# Nanobody variants against a STAS domain-containing protein

The target is a STAS domain-containing protein from Chromobacteriaceae.

Target sequence: MALSIIAGHEQTIYQAAQWRAELDAALRSGEDILLDLSAIEEIDCAGAQVLLWLQREGARLERRVELLSPSRALGAFLLLMGMEDELAFTRGGGGDGS

Starting nanobody, numbered sequentially along the chain: EVQLVESGGGLVQPGGSLTLSCAASGFTVSDYDMAWYRQAPGKKRELVAGITGLRTRLYMDSVKGRFTISRDNAKNSVYLQMNSLRAEDTAVYYCARLANPRDMLGDRALSWGQGTLVTVSS

Here is the predicted structure of the unmutated complex.
Amino acid sequence: MALSIIAGHEQTIYQAAQWRAELDAALRSGEDILLDLSAIEEIDCAGAQVLLWLQREGARLERRVELLSPSRALGAFLLLMGMEDELAFTRGGGGDGS
Amino acid sequence: EVQLVESGGGLVQPGGSLTLSCAASGFTVSDYDMAWYRQAPGKKRELVAGITGLRTRLYMDSVKGRFTISRDNAKNSVYLQMNSLRAEDTAVYYCARLANPRDMLGDRALSWGQGTLVTVSS
């Protein structure tokens, strides 16, 4: 089974510790993780580091972690910081043959 | 004293919709993680959907795209909008207050409501 998670609107230094704790709890559940990033309206380096951590930790635990549907704000931030290649995004089922 | 009162359950045909409500008193819903669980006859109680204080929303895969959890801070209430209902969604649905997301996924709530029955049958 997979756990579908929709990230909140703001993922900055003020949210990062709690967000990491939320995602860590999801990893400890043993479920595969489908993280929808479409609602993010504000992000900074701290929020981006949480995503990098999640991707690395999922790989370390051999857990399927999918980062889905990055918002425009997230995409713009990654472009600004030259981080486009550090996160692997999946288009969650949109437009493919089911 | 903390109270969680669920409402909105009932009998509905497959493909139908229901909105469950959880009215909270004795605490502020935005200060806690809140979740809906369900328990079908003979089954373990399972998480259906959760919402954290930071508005992260979690759904079991079987309900994603069909169910939506939301929170109305002004009414101190949490809702579960259930669309495209199926027979397997038949269960007693419980609202729960949680201290943190780890407890949500570990089925360790601080408080439970009494439950509201949802029956999906033709």

All structures and binding effects described here are computed predictions, not measurements.

## Step 1: R102F

In the starting design, CDR3 residue Arg102 forms a salt bridge with target Asp24 and lies near target Arg28. The predicted outcome of R102F for target engagement is a large loss. The variant cannot be placed reliably, perhaps because a bulky aromatic ring suits this charged patch poorly. Arg102 stays.

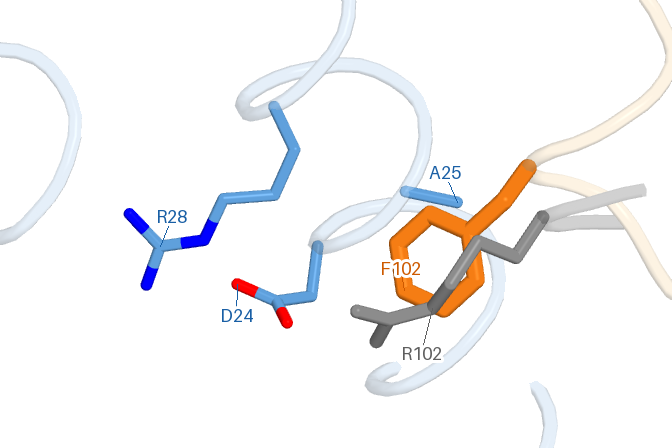
R102F beside target Asp24, Ala25 and Arg28, with the old side chain gray, the new one orange and target residues blue. Only one of the repeated predictions is pictured each time, with dashes for its possible hydrogen bonds; the text follows the consensus of the predictions, so the two can differ.

## Step 2: R57L

Arg57 in CDR2 shares a backbone hydrogen bond with target Ile6 and rests against it. In the R57L variant, predicted recognition of the target is better, and this becomes the working design. Leu57 keeps both contacts, and its nonpolar side chain is probably a better partner for isoleucine.

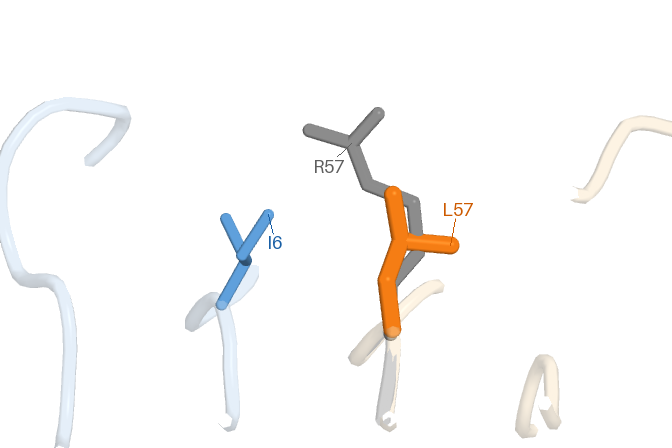
R57L beside target Ile6.

## Step 3: T52Q and T56Y

Thr52 and Thr56 in CDR2 both hydrogen-bond to target Glu22, and Thr52 also packs against it. The T52Q/T56Y form is predicted to grip the target far less tightly and is dropped. No dependable complex emerges. Larger side chains may not fit around the glutamate, although neither mutation can be blamed individually.

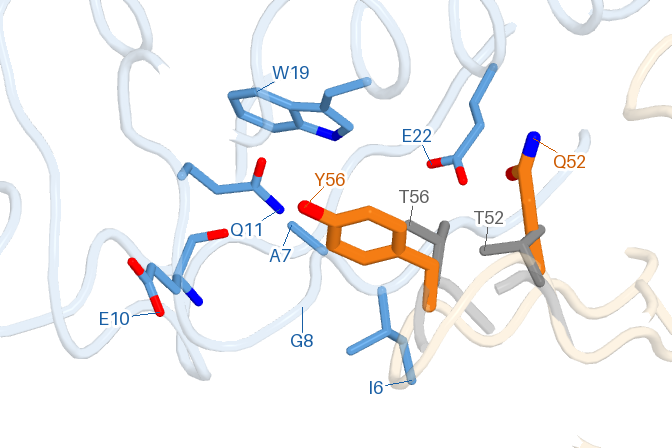
T52Q and T56Y laid onto the earlier design's pose, near target residues including Ile6, Trp19 and Glu22.

## Step 4: L58K and Y59L

In CDR2, Leu58 lies against target Leu3 and Ile5, while Tyr59 contacts target Ile6 and pairs its backbone with target Ser4. The L58K/Y59L pair is worth a look because it severely impairs predicted binding. The binding mode becomes uncertain, and either mutation could be disturbing this strand contact. Neither is kept.

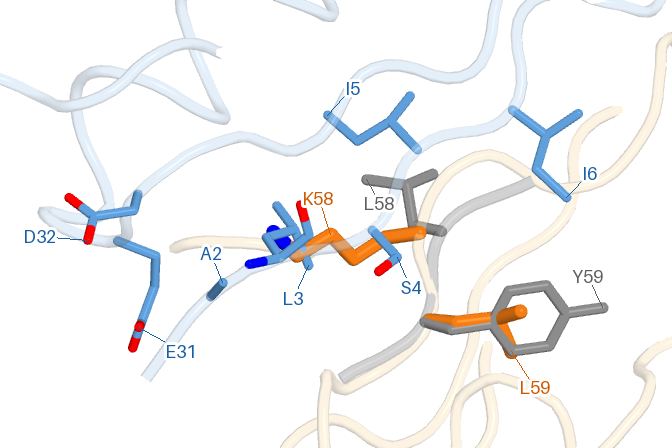
L58K and Y59L laid onto the earlier design's pose, near target residues including Leu3, Ser4, Ile5 and Ile6.

## Step 5: L58K

Here only Leu58, the neighbor of target Leu3 and Ile5, changes. Under L58K, the interface is expected to become much weaker, so leucine stays. No reliable arrangement is found. Lysine alone is enough for a large loss, probably because its charge is costly to bury against two hydrophobic side chains.

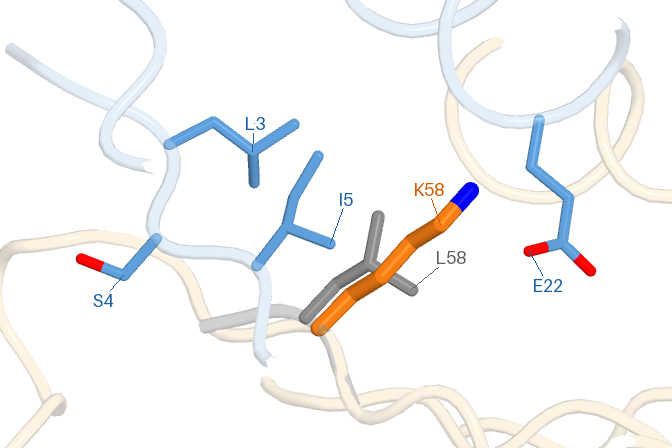
L58K beside target Leu3, Ser4, Ile5 and Glu22.

## Step 6: L57V

Leu57 meets target Ile6 through packing and a backbone hydrogen bond. The mutation modeled here is L57V, and it appears to impair binding greatly. The variant has no well-defined position on the target. Valine is shorter and branches nearer the backbone, so it may not reproduce leucine's fit. Leu57 remains.

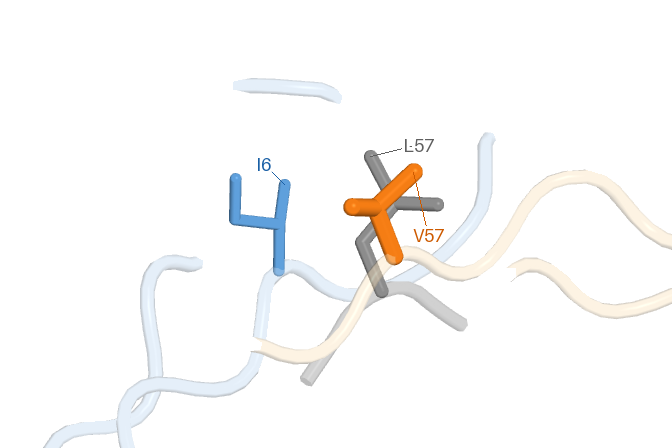
L57V beside target Ile6.

## Step 7: Y59V

Tyr59 leans on target Ile6 and forms a backbone hydrogen bond with target Ser4. The computed outcome of Y59V for engagement is a large loss, and it is discarded. The complex cannot be modeled with confidence. Valine has the same backbone groups, which suggests that the tyrosine side chain itself matters.

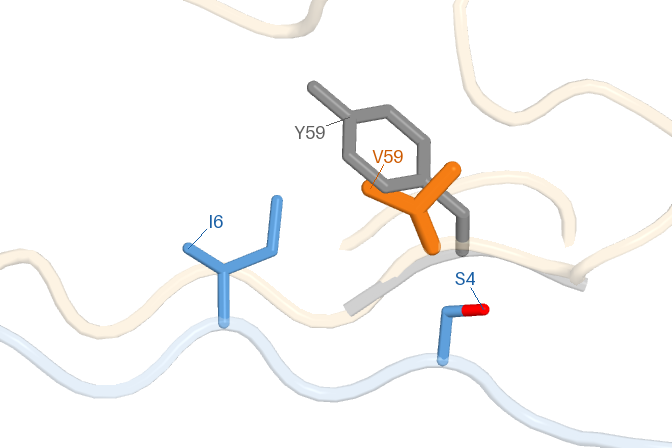
Y59V beside target Ser4 and Ile6.

## Step 8: T52K

Thr52 sits against target Glu22 and hydrogen-bonds to it. In the T52K variant, predicted recognition is much poorer, so threonine is retained. No trustworthy placement results. Although lysine complements the glutamate's charge, it is probably too long for a site that accommodates a small hydroxyl-bearing residue.

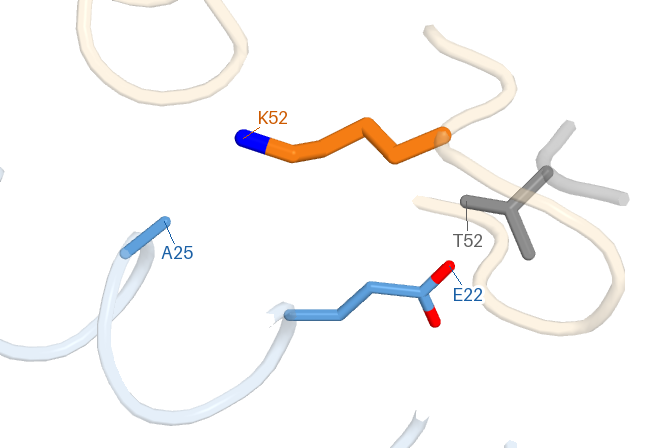
T52K beside target Glu22 and Ala25.

## Step 9: P101M

Pro101 in CDR3 touches Glu22 on the target helix. The P101M form is predicted to grip the target far more tightly and becomes the working design. Met101 reaches both Glu22 and Ala25 of the target, suggesting that a long, flexible side chain covers the helix better.

Other binder contacts shift too. Framework Met60 now meets target Leu3, and Asp61 exchanges its backbone pairing with target Ala2 for another hydrogen bond to that residue's backbone. Leu105 loses target Ala26, and Asp33 comes near the like charge of target Glu22.

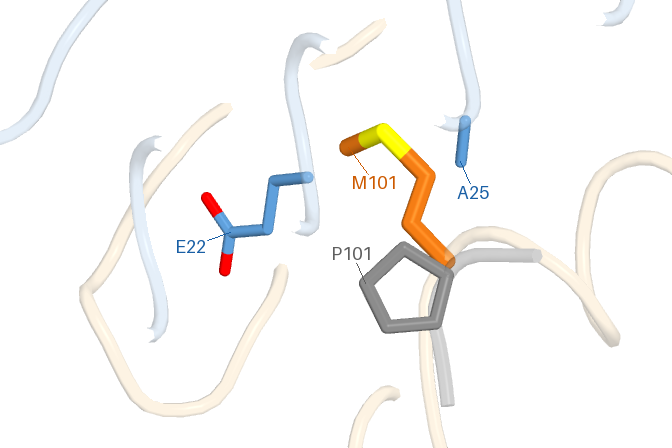
P101M beside target Glu22 and Ala25.

## Step 10: T56S and L58I

Thr56 hydrogen-bonds to target Glu22, and Leu58 covers target Leu3 and Ile5. T56S/L58I merits attention because it impairs predicted binding, and it is not kept. Ser56 preserves the hydrogen bond, Ile58 only grazes the target strand, and Leu105 shifts from target Ala25 to Ala26. This step alone cannot separate the two mutations.

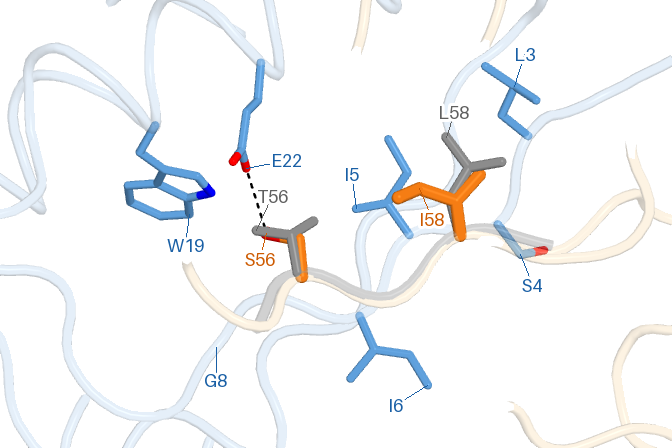
T56S and L58I near target residues including Leu3, Ile5, Trp19 and Glu22.

## Step 11: R102A

In the working design, Arg102 lies near target Arg28 but no longer bridges to target Asp24. Under R102A, the interface is expected to become neither stronger nor weaker, and arginine stays. Ala102 just brushes target Ala25. The arginine apparently contributes little in this setting.

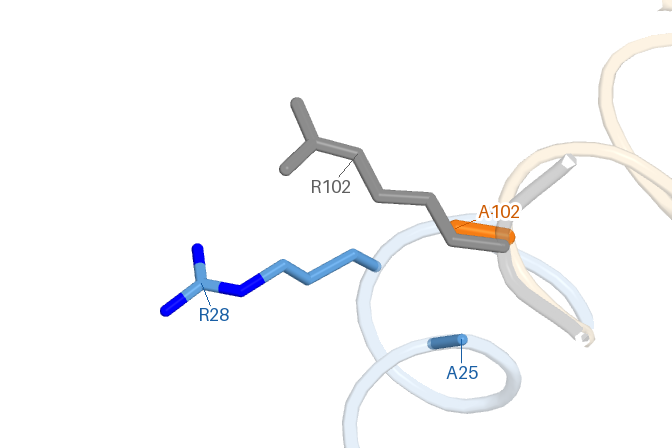
R102A beside target Ala25 and Arg28.

## Step 12: L57W

Leu57 packs against target Ile6 and pairs with its backbone. When L57W is modeled, it appears to impair binding severely, and it is set aside. Trp57 keeps both contacts, while Asp61 loses its hydrogen bond to target Ala2 and Leu105 gains target Ala26. These changes do not readily explain so large a loss, though the bulky ring may strain the fit.

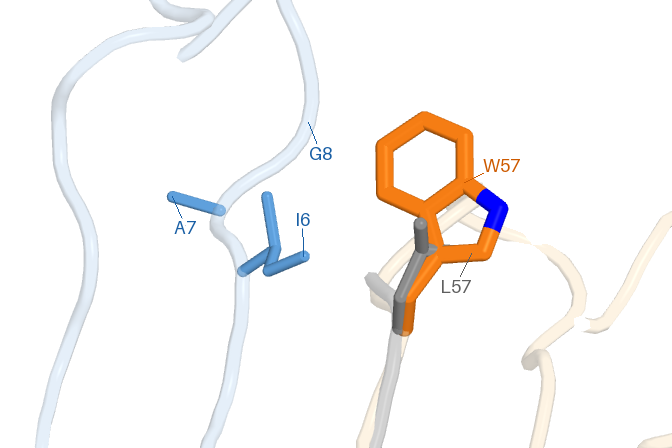
L57W beside target Ile6, Ala7 and Gly8.

## Step 13: L58Y

Leu58 spans target Leu3 and Ile5. The predicted outcome of L58Y for engagement is a large loss, so leucine remains. Tyr58 retains only target Ile5, and Met60 also loses target Leu3. Asp61 rearranges to hydrogen-bond with target Ala2 and Ser4. The ring may be too large for this site, displacing its neighbors.

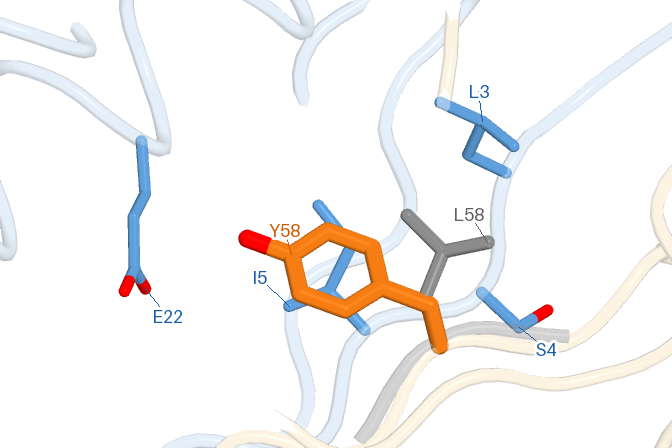
L58Y beside target Leu3, Ser4, Ile5 and Glu22.

## Step 14: L58I

Leu58, against target Leu3 and Ile5, now becomes isoleucine with Thr56 unchanged. In the L58I variant, predicted recognition is essentially intact, and the working design stands. Ile58 touches the strand only lightly, yet a compact aliphatic residue seems sufficient. The loss in step 10 therefore probably involves T56S, alone or in combination with L58I.

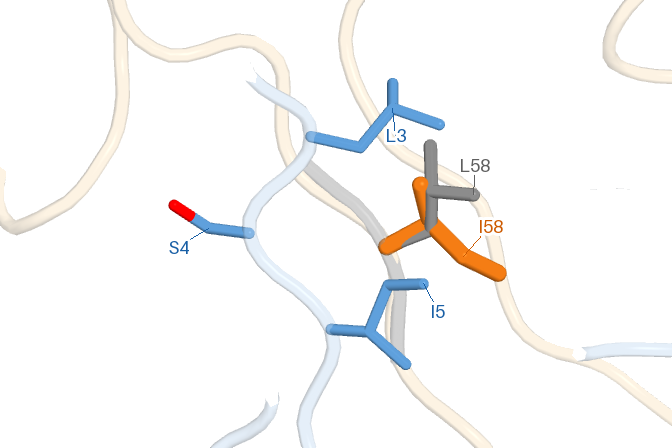
L58I beside target Leu3, Ser4 and Ile5.

## Step 15: L58V

This mutation shortens the same leucine over target Leu3 and Ile5. The L58V form is predicted to grip the target about as tightly, and it is not adopted. Val58 skims the strand, Met60 loses target Leu3, Asp61 loses target Ala2, and Leu105 gains target Ala26. Modest size and nonpolar character seem to matter more here than close packing.

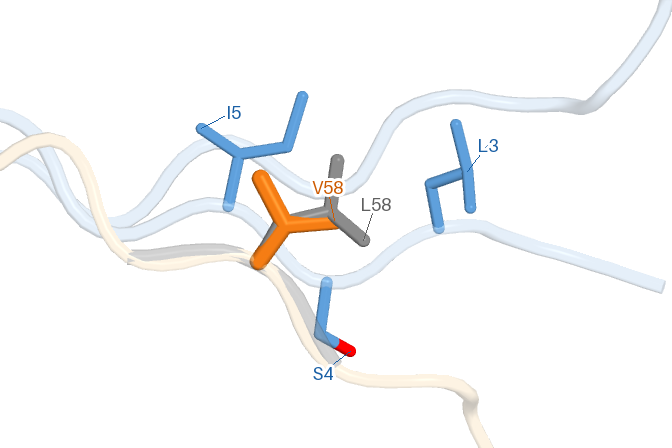
L58V beside target Leu3, Ser4 and Ile5.

## Step 16: G53T and R55G

In CDR2, Gly53 has no consistent target contact, and Arg55 only grazes target Ile6 and Gly8. G53T/R55G is worth a look because it improves predicted binding, and both mutations enter the working design. Thr53 hydrogen-bonds to target Gln18, while Gly55 remains peripheral. Leu105 regains target Ala26, and Asp61 loses a hydrogen bond to target Ala2. The new bond to the helix may help, as may glycine's flexibility, but neither mutation is tested alone.

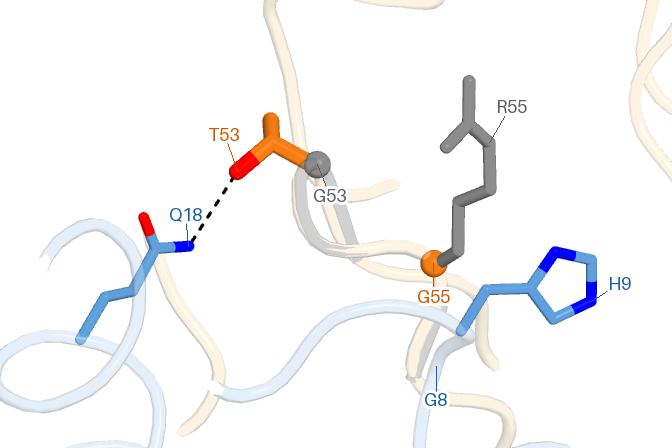
G53T and R55G beside target Gly8, His9 and Gln18.

## Step 17: A99E

Ala99 in CDR3 makes no lasting contact with the target. Under A99E, the interface is expected to stay about as strong, and alanine is retained. Glu99 also lacks a target partner, so its charge probably lies outside the interface.

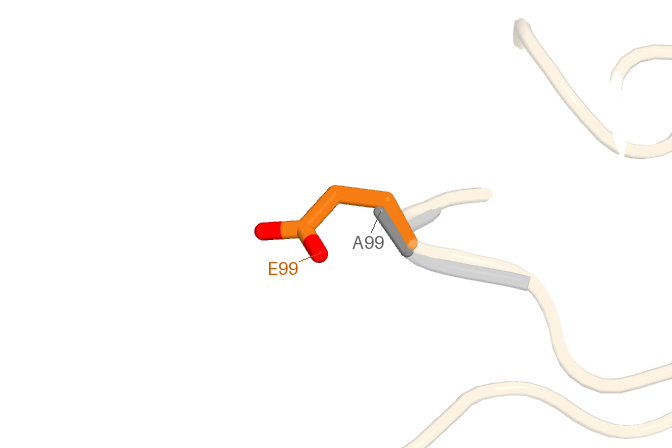
A99E, with no target residue close enough to draw.

## Step 18: D107G

Asp107, also in CDR3, has no regular partner on the target. Modeling D107G appears to leave binding unaffected, and aspartate stays. Gly107 gains no contact, suggesting that this side chain has little role in recognition.

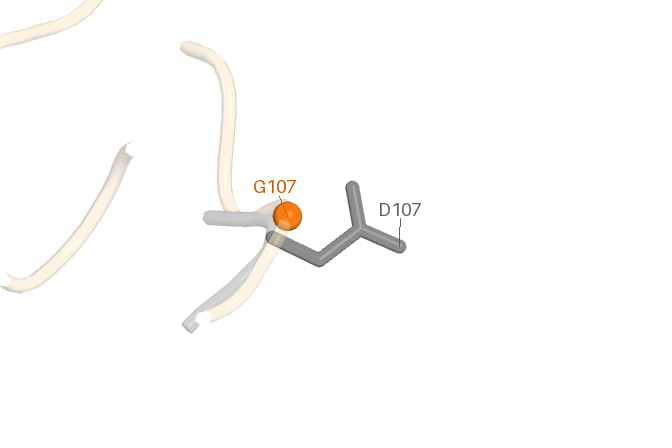
D107G, with no target residue near enough to show.

## Step 19: R102A

Arg102 now makes only glancing contact with target Ala25. The predicted outcome of R102A for engagement is essentially no change, and arginine is kept. Ala102 makes the same faint contact, consistent with a position at the interface's edge.

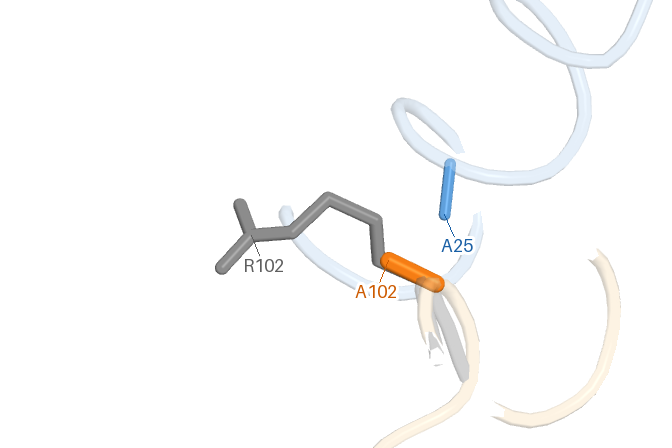
R102A beside target Ala25.

## The design carrying G53T, R55G, R57L and P101M

The best design in the series carries these four mutations. Its predicted binding is far better than that of the starting design, and its interface is modeled with confidence.

Final sequence: EVQLVESGGGLVQPGGSLTLSCAASGFTVSDYDMAWYRQAPGKKRELVAGITTLGTLLYMDSVKGRFTISRDNAKNSVYLQMNSLRAEDTAVYYCARLANMRDMLGDRALSWGQGTLVTVSS

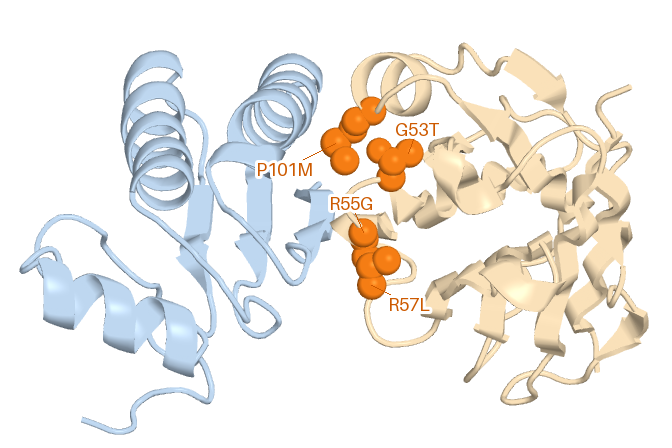
The whole final complex, with the target pale blue, the binder pale orange and side chains that differ from the start as orange spheres.

## What the predictions favor

Along the target strand, the predictions favor backbone hydrogen bonds from binder positions 57, 59 and 61 to target Ile6, Ser4 and Ala2, respectively. Position 57 does best with leucine, less well with arginine and poorly with valine or tryptophan. Position 58 accepts leucine, isoleucine or valine, but not lysine or tyrosine. At 59, tyrosine is strongly preferred to valine.

On the target helix, they favor small hydroxyl-bearing Thr52 and Thr56 around target Glu22, and every variant with larger residues there fares much worse. Thr53, bonded to target Gln18, is favored together with Gly55. Nonpolar side chains cover the rest: Met101 lies over target Glu22 and Ala25, while the unvaried Leu54 and Leu105 reach target Trp19 and Ala26, respectively, among other residues. Binder positions 99, 102 and 107 tolerate some change, but the result in the starting design argues against phenylalanine at 102.